Substitutions in a nanobody designed against a phospholipid-binding protein

The target is a phospholipid-binding protein from Lactobacillaceae.

Target sequence: MKIDIPVTNGYLPDKFGKHAADEFKRDGGPIRSFPITLTDVPAGTKTFAVTMIDHDAIPVGGFTWIHWVAANIDGSLTVIPENASLDPAIQMTYGKNSQGGHMVNNPDEALGTHYTGPMPPDKDHRYTTTVYALDDQLPLQDGFWLNELWDAMEGHVLAQATEVVLSRV

Starting nanobody, numbered sequentially rather than by an antibody scheme: QVQLQESGGGLVQAGGSLRLSCAASAASISSYSMGWYRQAPGKERAAAAAAFLTGYIYAADSVKGRFTISRDNAKNTVYLQMNSLKPEDTAVYYCAAFGFGGGYKEYWGQGTQVTVSS

Computed backbone of the complex, before any changes:
């Protein structure tokens, strides 16, 4: 399986990060998810799960930042479309990102359970996106944690693919 | 909601020094990561130096060894000491504060002009 994320010279377009126009932001945070094109998806795939993380956040905030966690995305899709995280036509189970974690505790539930884009404050950061192709629906409810995703995926992963993109300071 | 006001900009000859000040009000800087950003003519705003609450101190490669960020929590003020100034350091300098508790927030000052003559 392969994934393709739109980049310009390895960089995520400004629409999906902190330099986005205000129409792509919620309370100052970038909320429009990028499209993901999927190829060579295994036969028997029923759902996708998506994670996006930033390990370069560790010096800044003291821990890896989780930007997006989603599960139970329709496995027949060839593209997870732009804005899929907020688009009600794209069914998924919404996982908590670091905004929704207890150390940050953002009161805006939407910012804590959907894609929130890169906002690197020091230098360019690397953002790692992984898509998992799964043979079943997962028994997860909205607000699940990333560790619960890992537990639920055990024995169900048919393939996975990872892309690292840059986002500028 | 913290409010930020920069001062100490101006015209200086190459090789000279300036100290920028960022006075904060309405909240204590002790709750924020603090940074200095600059925007040169025709360029995008970029980080010059930052002091994060984790104890991490960032300085861009172009200013390492020349610029020093510091805090005075008692005065609720952040400083940027700029030494060995170069014409390339000419920019508008912005103070910024970053908060994570209750959600990620950014607060920006209005900026102060620094002009380094050759």
């Amino acid at each position: 399986m392969k994934i393709d994320i739109p980049v310009t010279n390895g960089y995520l377009p400004d629409k999906f990060g902190k330099h986005a126009a205000d129409e792509f932001k919620r309370d100052g945070g970038p909320i429009r998810s990028f499209p993901i094109t999927l190829t060579d998806v295994p036969a028997g795939t029923k759902t996708f799960a998506v994670t996006m993380i930033d390990h370069d956040a560790i010096p800044v905030g003291g821990f890896t930042w989780i930007h997006w966690v989603a599960a139970n995305i329709d496995g027949s899709l060839t593209v997870i479309p732009e804005n899929a995280s907020l688009d009600p036509a794209i069914q998924m189970t919404y996982g908590k990102n670091s905004q929704g974690g207890h150390m940050v505790n953002n009161p805006d539930e939407a910012l804590g359970t959907h894609y929130t884009g890169p906002m690197p404050p020091d230098k360019d950061h690397r953002y790692t996106t992984t898509v998992y192709a799964l043979d079943d629906q997962l028994p997860l409810q909205d607000g699940f944690w990333l560790n619960e995703l890992w537990d639920a995926m055990e024995g169900h992963v048919l393939a996975q693919a990872t892309e690292v993109v840059l986002s500028r300071v | 909601q913290v409010q930020l006001q920069e001062s100490g900009g101006g015209l200086v000859q190459a090789g000279g020094s300036l100290r920028l000040s960022c006075a904060a009000s309405a909240a204590s800087i002790s709750s924020y990561s603090m940074g200095w950003y600059r925007q040169a003519p025709g360029k995008e705003r970029a980080a010059a130096a930052a002091a994060f609450l984790t104890g991490y101190i960032y300085a861009a490669d172009s200013v390492k060894g020349r610029f020093t960020i510091s805090r005075d929590n008692a005065k609720n003020t952040v400083y940027l000491q700029m030494n060995s100034l170069k014409p390339e350091d000419t920019a508008v300098y912005y103070c910024a504060a970053f908060g994570f508790g209750g959600g990620y927030k950014e607060y920006w000052g209005q900026g102060t002009q620094v002009t380094v003559s050759s």

All structures and effects described here come from computation, and none was measured in an experiment.

Variant 1. The starting design, which is the first lead, receives three substitutions: threonine 54 to glutamine and tyrosine 56 to aspartate in CDR2, and phenylalanine 100 to aspartate in CDR3. Thr54 hydrogen-bonds to the backbone of target Pro59 and touches Gly61. Tyr56 rests on target Pro59, Val60 and Asp122, hydrogen-bonding to the last, while Phe100 lies against target Trp65. The combination is predicted to be strongly deleterious, and no reliable binding pose emerges. Losing two rings and placing a negative charge near target Asp122 may both contribute.

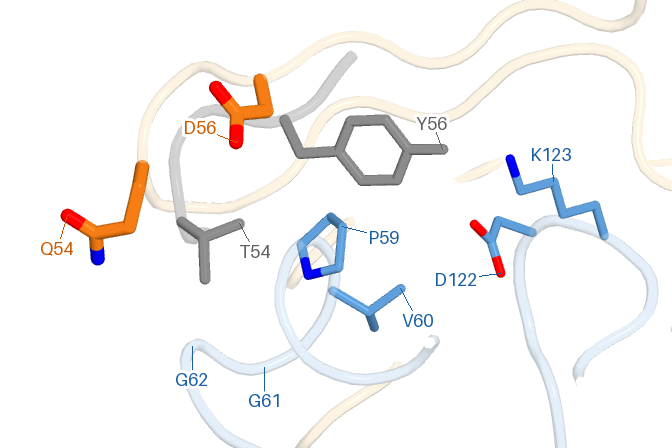
Tyrosine 56 to aspartate and threonine 54 to glutamine, overlaid on the lead's pose near target Pro59, Val60 and Asp122, with old side chains gray, new ones orange and target residues blue. Throughout, dashed lines are the polar contacts of just the one model drawn; the text goes by what most predictions agree on, which may be fewer bonds.

Variant 2. In CDR3, the substitution is glycine 101 to arginine. The glycine only grazes target Val104. This change is predicted to be beneficial, and the variant becomes the current lead. Arg101 brushes target Met103 as well as Val104, but such light contact does little to explain the gain.

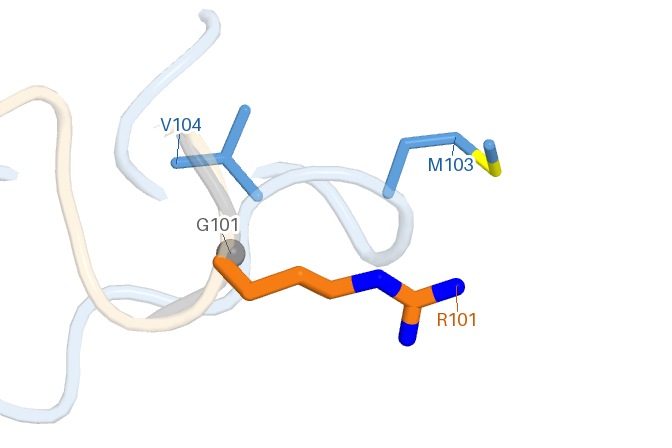
Glycine 101 to arginine, with target Met103 and Val104.

Variant 3. Phenylalanine 98 to tyrosine alters a CDR3 ring that sits against target Pro121. The predicted effect is neutral, so the lead stays. Tyr98 keeps the proline contact, suggesting that the ring matters more than the hydroxyl. Elsewhere, binder Tyr58 gains a hydrogen bond to the backbone of target Asp122, and binder Phe100 reaches target Phe63 and Val104, without net benefit.

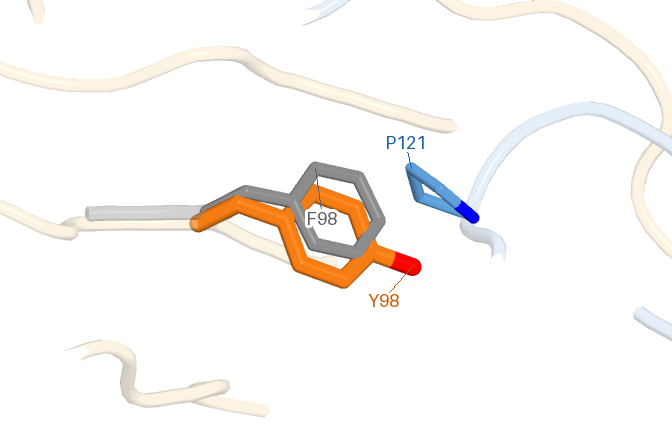
Phenylalanine 98 to tyrosine, beside target Pro121.

Variant 4. Three CDR2 substitutions come together: threonine 54 to glutamate, tyrosine 56 to histidine and tyrosine 58 to alanine. Thr54 and Tyr56 cover the target's helical Pro59 to Gly61 stretch, with Tyr56 also bonding to Asp122, and Tyr58 leans on target Asp122 and Lys123. The set is predicted to be highly deleterious and is dropped. The complex cannot be modelled with confidence, perhaps because CDR2 loses so much aromatic surface.

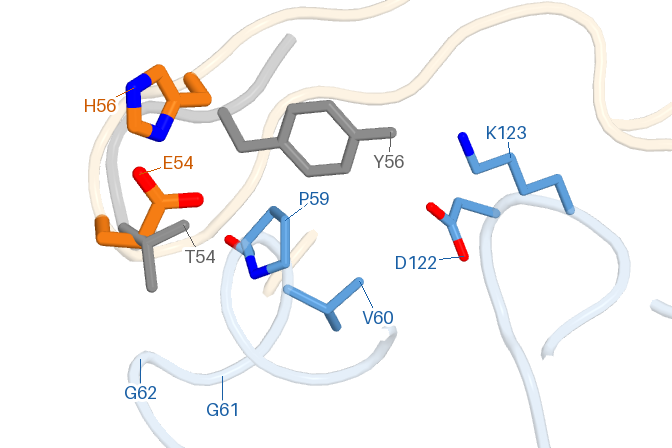
Tyrosine 56 to histidine and threonine 54 to glutamate, superimposed on the lead's pose by target Pro59, Val60 and Asp122.

Variant 5. Phenylalanine 52 to asparagine replaces the CDR2 ring that contacts target Val60, Pro121 and Asp122. A strongly deleterious effect is predicted, and the lead is kept. No dependable pose remains. A small polar amide probably cannot fill the largely nonpolar space between the target's valine and proline.

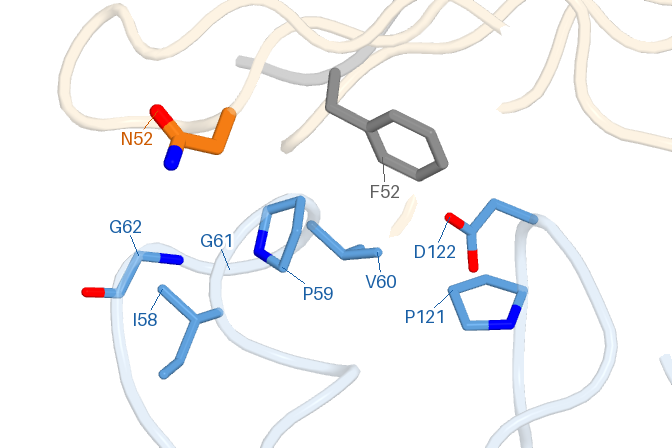
Phenylalanine 52 to asparagine, among target residues including Val60, Pro121 and Asp122.

Variant 6. The substitution is phenylalanine 52 to valine, again at the ring bridging target Val60 and the Pro121 loop. It is predicted to be severely deleterious and is discarded. The pose is again uncertain. Hydrophobicity alone seems insufficient, and the reach or flat shape of the ring is likely needed.

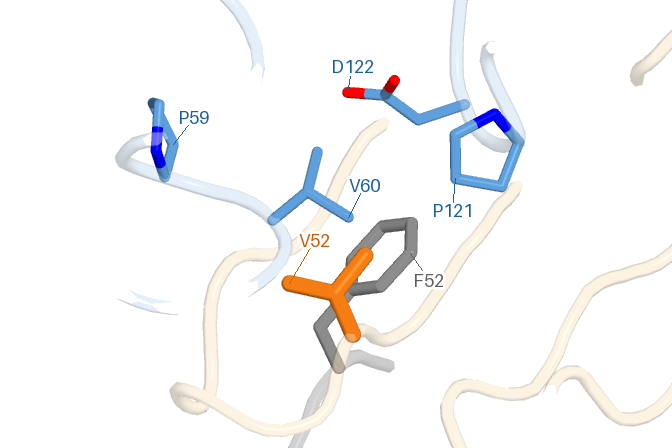
Phenylalanine 52 to valine, with target Pro59, Val60, Pro121 and Asp122.

Variant 7. This variant combines phenylalanine 52 to tryptophan, tyrosine 56 to tryptophan and tyrosine 58 to threonine. All three original CDR2 rings touch target Asp122, and between them they also cover Pro59, Val60, Pro121 and Lys123. The prediction is strongly deleterious, leaving the lead unchanged. No credible pose is found. Two indoles may crowd the site, though the loss of the ring at 58 could also be responsible.

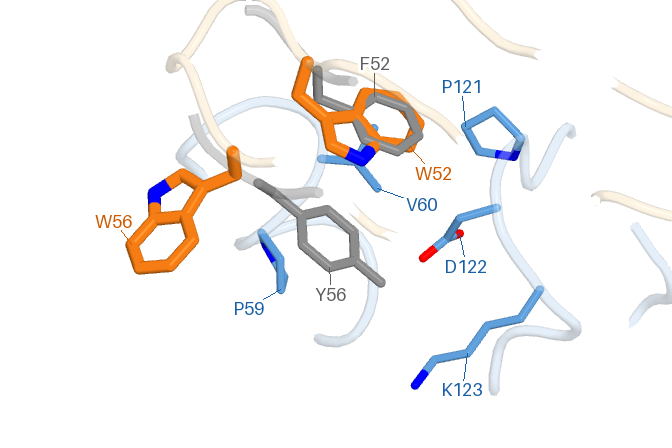
Tyrosine 56 to tryptophan and phenylalanine 52 to tryptophan, placed on the lead's pose near target Val60, Pro121 and Asp122.

Variant 8. Tyrosine 56 to phenylalanine removes just the hydroxyl from the CDR2 residue that lies on target Pro59 and Val60 and hydrogen-bonds to Asp122. This is predicted to be deleterious and is not kept. Phe56 still meets Pro59 and Val60 but loses all contact with Asp122. New contacts from binder Phe100 to target Phe63 and Val104 do not compensate, which points to the hydroxyl's bond as valuable.

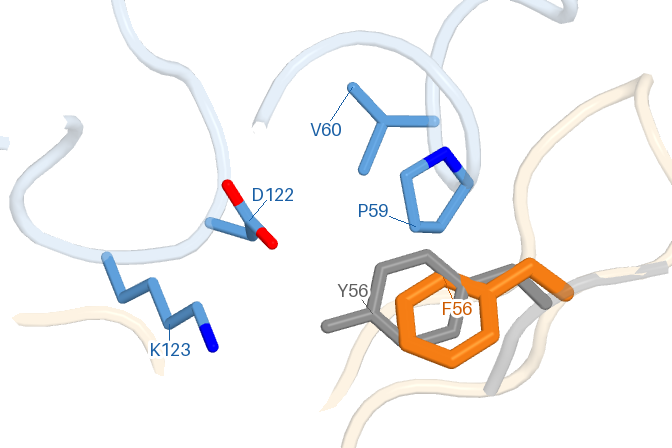
Tyrosine 56 to phenylalanine, with target Pro59, Val60, Asp122 and Lys123.

Variant 9. Tyrosine 58 to histidine changes the CDR2 ring resting on target Asp122 and Lys123. The substitution is predicted to be neutral, and the current lead stands. His58 gives up Lys123 but stays against Asp122 and hydrogen-bonds to its backbone, while binder Phe100 picks up target Val104. The gains and the loss may roughly cancel.

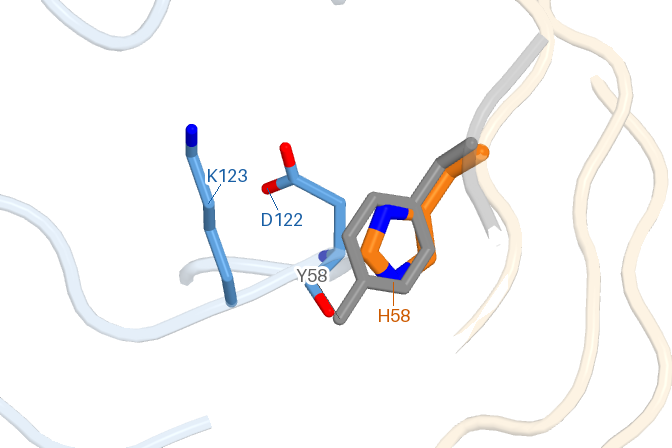
Tyrosine 58 to histidine, next to target Asp122 and Lys123.

Variant 10. The substitutions are phenylalanine 52 to tyrosine, tyrosine 56 to tryptophan and glycine 102 to methionine. The two CDR2 rings share target Val60 and Asp122, and Gly102 in CDR3 makes a backbone-to-backbone hydrogen bond with target Val104. Together they are predicted to be highly deleterious and are set aside. No trustworthy pose results. Each adds bulk at a contact, so crowding is plausible, but no single substitution can be blamed.

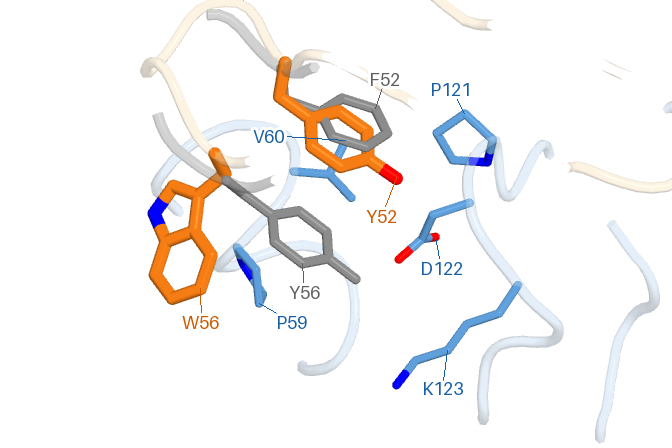
Tyrosine 56 to tryptophan and phenylalanine 52 to tyrosine, overlaid on the lead's pose beside target Val60, Pro121 and Asp122.

Variant 11. Tyrosine 58 to threonine in CDR2 accompanies arginine 101 to leucine and glutamate 106 to methionine in CDR3. Tyr58 contacts target Asp122 and Lys123, Arg101 skims target Met103 and Val104, and Glu106 forms a salt bridge with target Lys18 in the current lead. The outcome is predicted to be strongly deleterious, so none is retained. The binder has no well-defined placement. Losing the salt bridge, the ring or the arginine could each play a part.

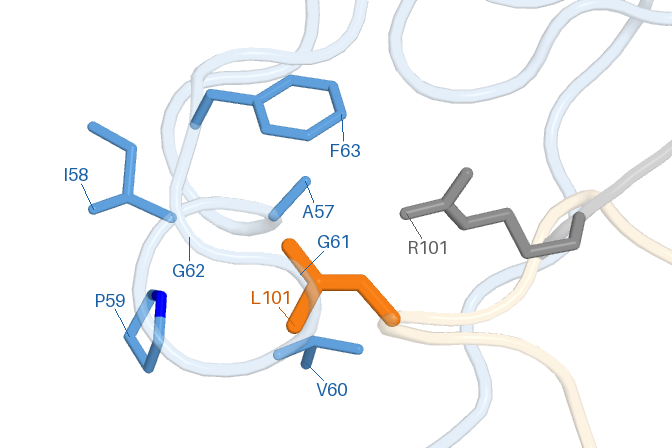
Arginine 101 to leucine, superimposed on the lead's pose near target Ala57 through Phe63.

Variant 12. Glycine 99 to arginine affects a CDR3 position with no persistent target contact. A beneficial effect is predicted, and this variant takes over as the current lead, carrying both Arg99 and Arg101. Arg99 makes no lasting contact either, so the interface offers no direct explanation. Replacing a flexible glycine might steady the loop.

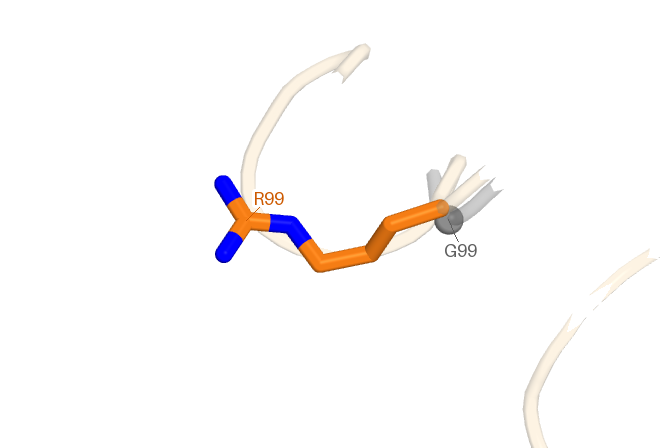
Glycine 99 to arginine, with no target residue near enough to draw.

Variant 13. In CDR1, serine 30 to arginine changes a residue that has no stable contact with the target. It is predicted to be neutral and is not adopted. Arg30 also stays clear of the target, so an added arginine does not appear to help wherever it is placed.

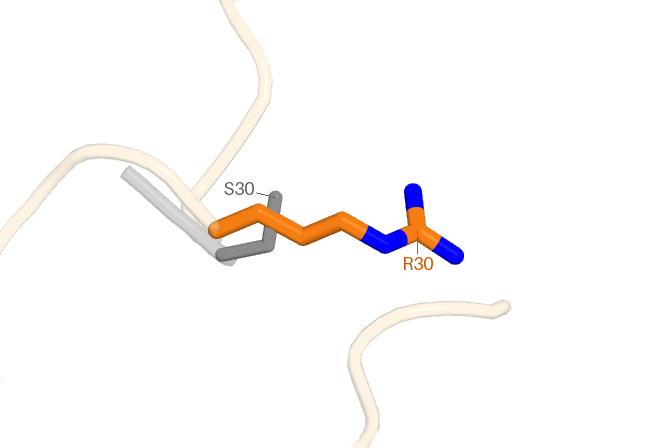
Serine 30 to arginine, with no target residue close enough to show.

Variant 14. Serine 31 to aspartate and serine 33 to glycine in CDR1 join lysine 105 to arginine in CDR3. Neither serine holds a target contact, whereas Lys105 forms a salt bridge with target Asp27. The trio is predicted to be beneficial, and all three enter the current lead. Arg105 preserves the salt bridge, and the CDR1 residues remain out of steady contact. Binder Thr54 adds a hydrogen bond to the backbone of target Val60, binder Tyr104 now meets target Trp65, and binder Glu106 meets target Met119. The loops may settle more closely, but the credit cannot be divided among the substitutions.

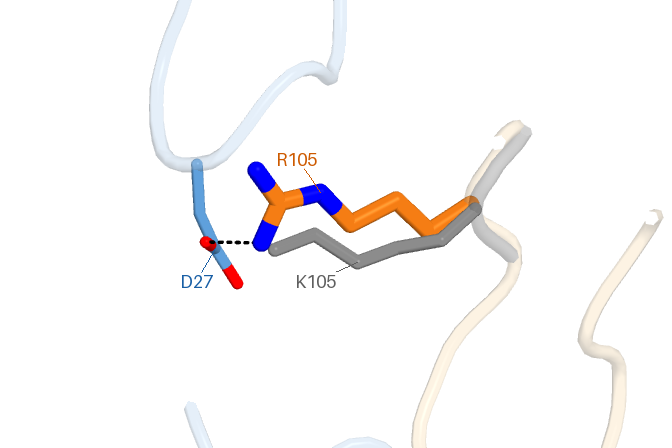
Lysine 105 to arginine, with target Asp27.

Variant 15. Glutamate 106 to methionine is now made alone, at the CDR3 residue that pairs with target Lys18 and lies against Met119. The change is predicted to be severely deleterious, and the lead holds. Met106 only grazes Lys18 and no longer touches Met119, and binder Thr54 loses its bond to target Val60. The negative charge is probably what this position needs, and its loss may also account for part of the result in variant 11.

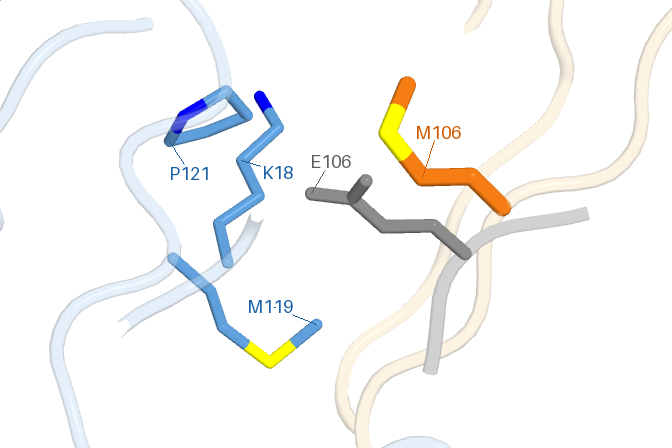
Glutamate 106 to methionine, near target Lys18, Met119 and Pro121.

Variant 16. This variant carries phenylalanine 52 to leucine, glycine 102 to asparagine and glutamate 106 to glutamine. Phe52 spans target Val60, Pro121 and Asp122, Gly102 bonds to the backbone of target Val104, and Glu106 engages target Lys18 and Met119. These substitutions are predicted to be strongly deleterious and are not carried forward. No convincing pose is obtained. Removing the ring at 52 and the charge at 106 fits the earlier single substitutions, while the effect of Asn102 remains unresolved.

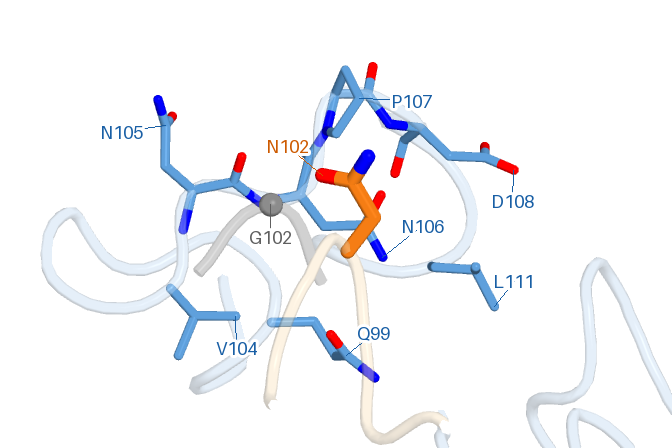
Glycine 102 to asparagine, placed on the lead's pose near target Gln99, Val104 and Asn105.

The best design overall is variant 14, which carries Asp31, Gly33, Arg99, Arg101 and Arg105. It is predicted to be a large improvement on the start, with moderate confidence in the modelled interface.

Final sequence: QVQLQESGGGLVQAGGSLRLSCAASAASISDYGMGWYRQAPGKERAAAAAAFLTGYIYAADSVKGRFTISRDNAKNTVYLQMNSLKPEDTAVYYCAAFRFRGGYREYWGQGTQVTVSS

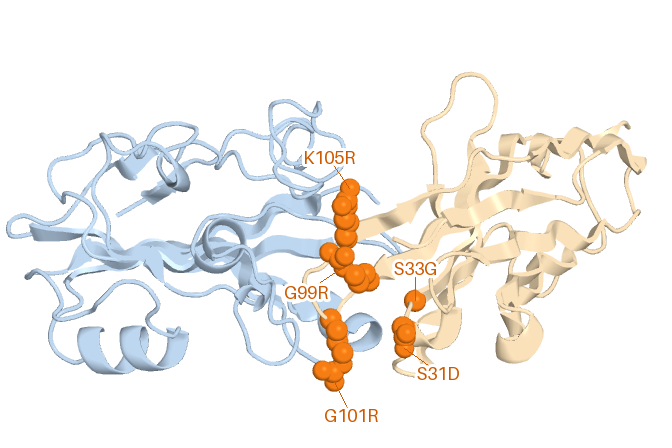
The whole final complex, with the target pale blue, the binder pale orange and side chains that differ from the start as orange spheres.

The predictions favor a binder with aromatic CDR2 side chains across the target's Pro59 to Gly61 stretch and its Pro121 to Lys123 loop. Binder position 52 prefers phenylalanine to smaller residues, and 56 prefers tyrosine, whose hydroxyl reaches target Asp122. Position 58 accepts tyrosine or histidine, and 98 accepts phenylalanine or tyrosine against target Pro121. In CDR3, the predictions favor glutamate at 106 opposite target Lys18, and arginine over glycine at 99 and 101, for reasons the contacts leave unclear. Both lysine and arginine at 105 pair with target Asp27.

Other binder contacts persist but were never tested singly. Thr54 and Gly102 bond to the target backbone, Phe100 and Tyr104 cover target Trp65, and framework Tyr37 and Glu44 engage target Pro121 and Arg168. The changes to avoid are shrinking Phe52, removing the Tyr56 hydroxyl and neutralizing Glu106. Replacing several CDR2 contact residues at once is also disfavored, since every such variant lacks a reliable predicted pose.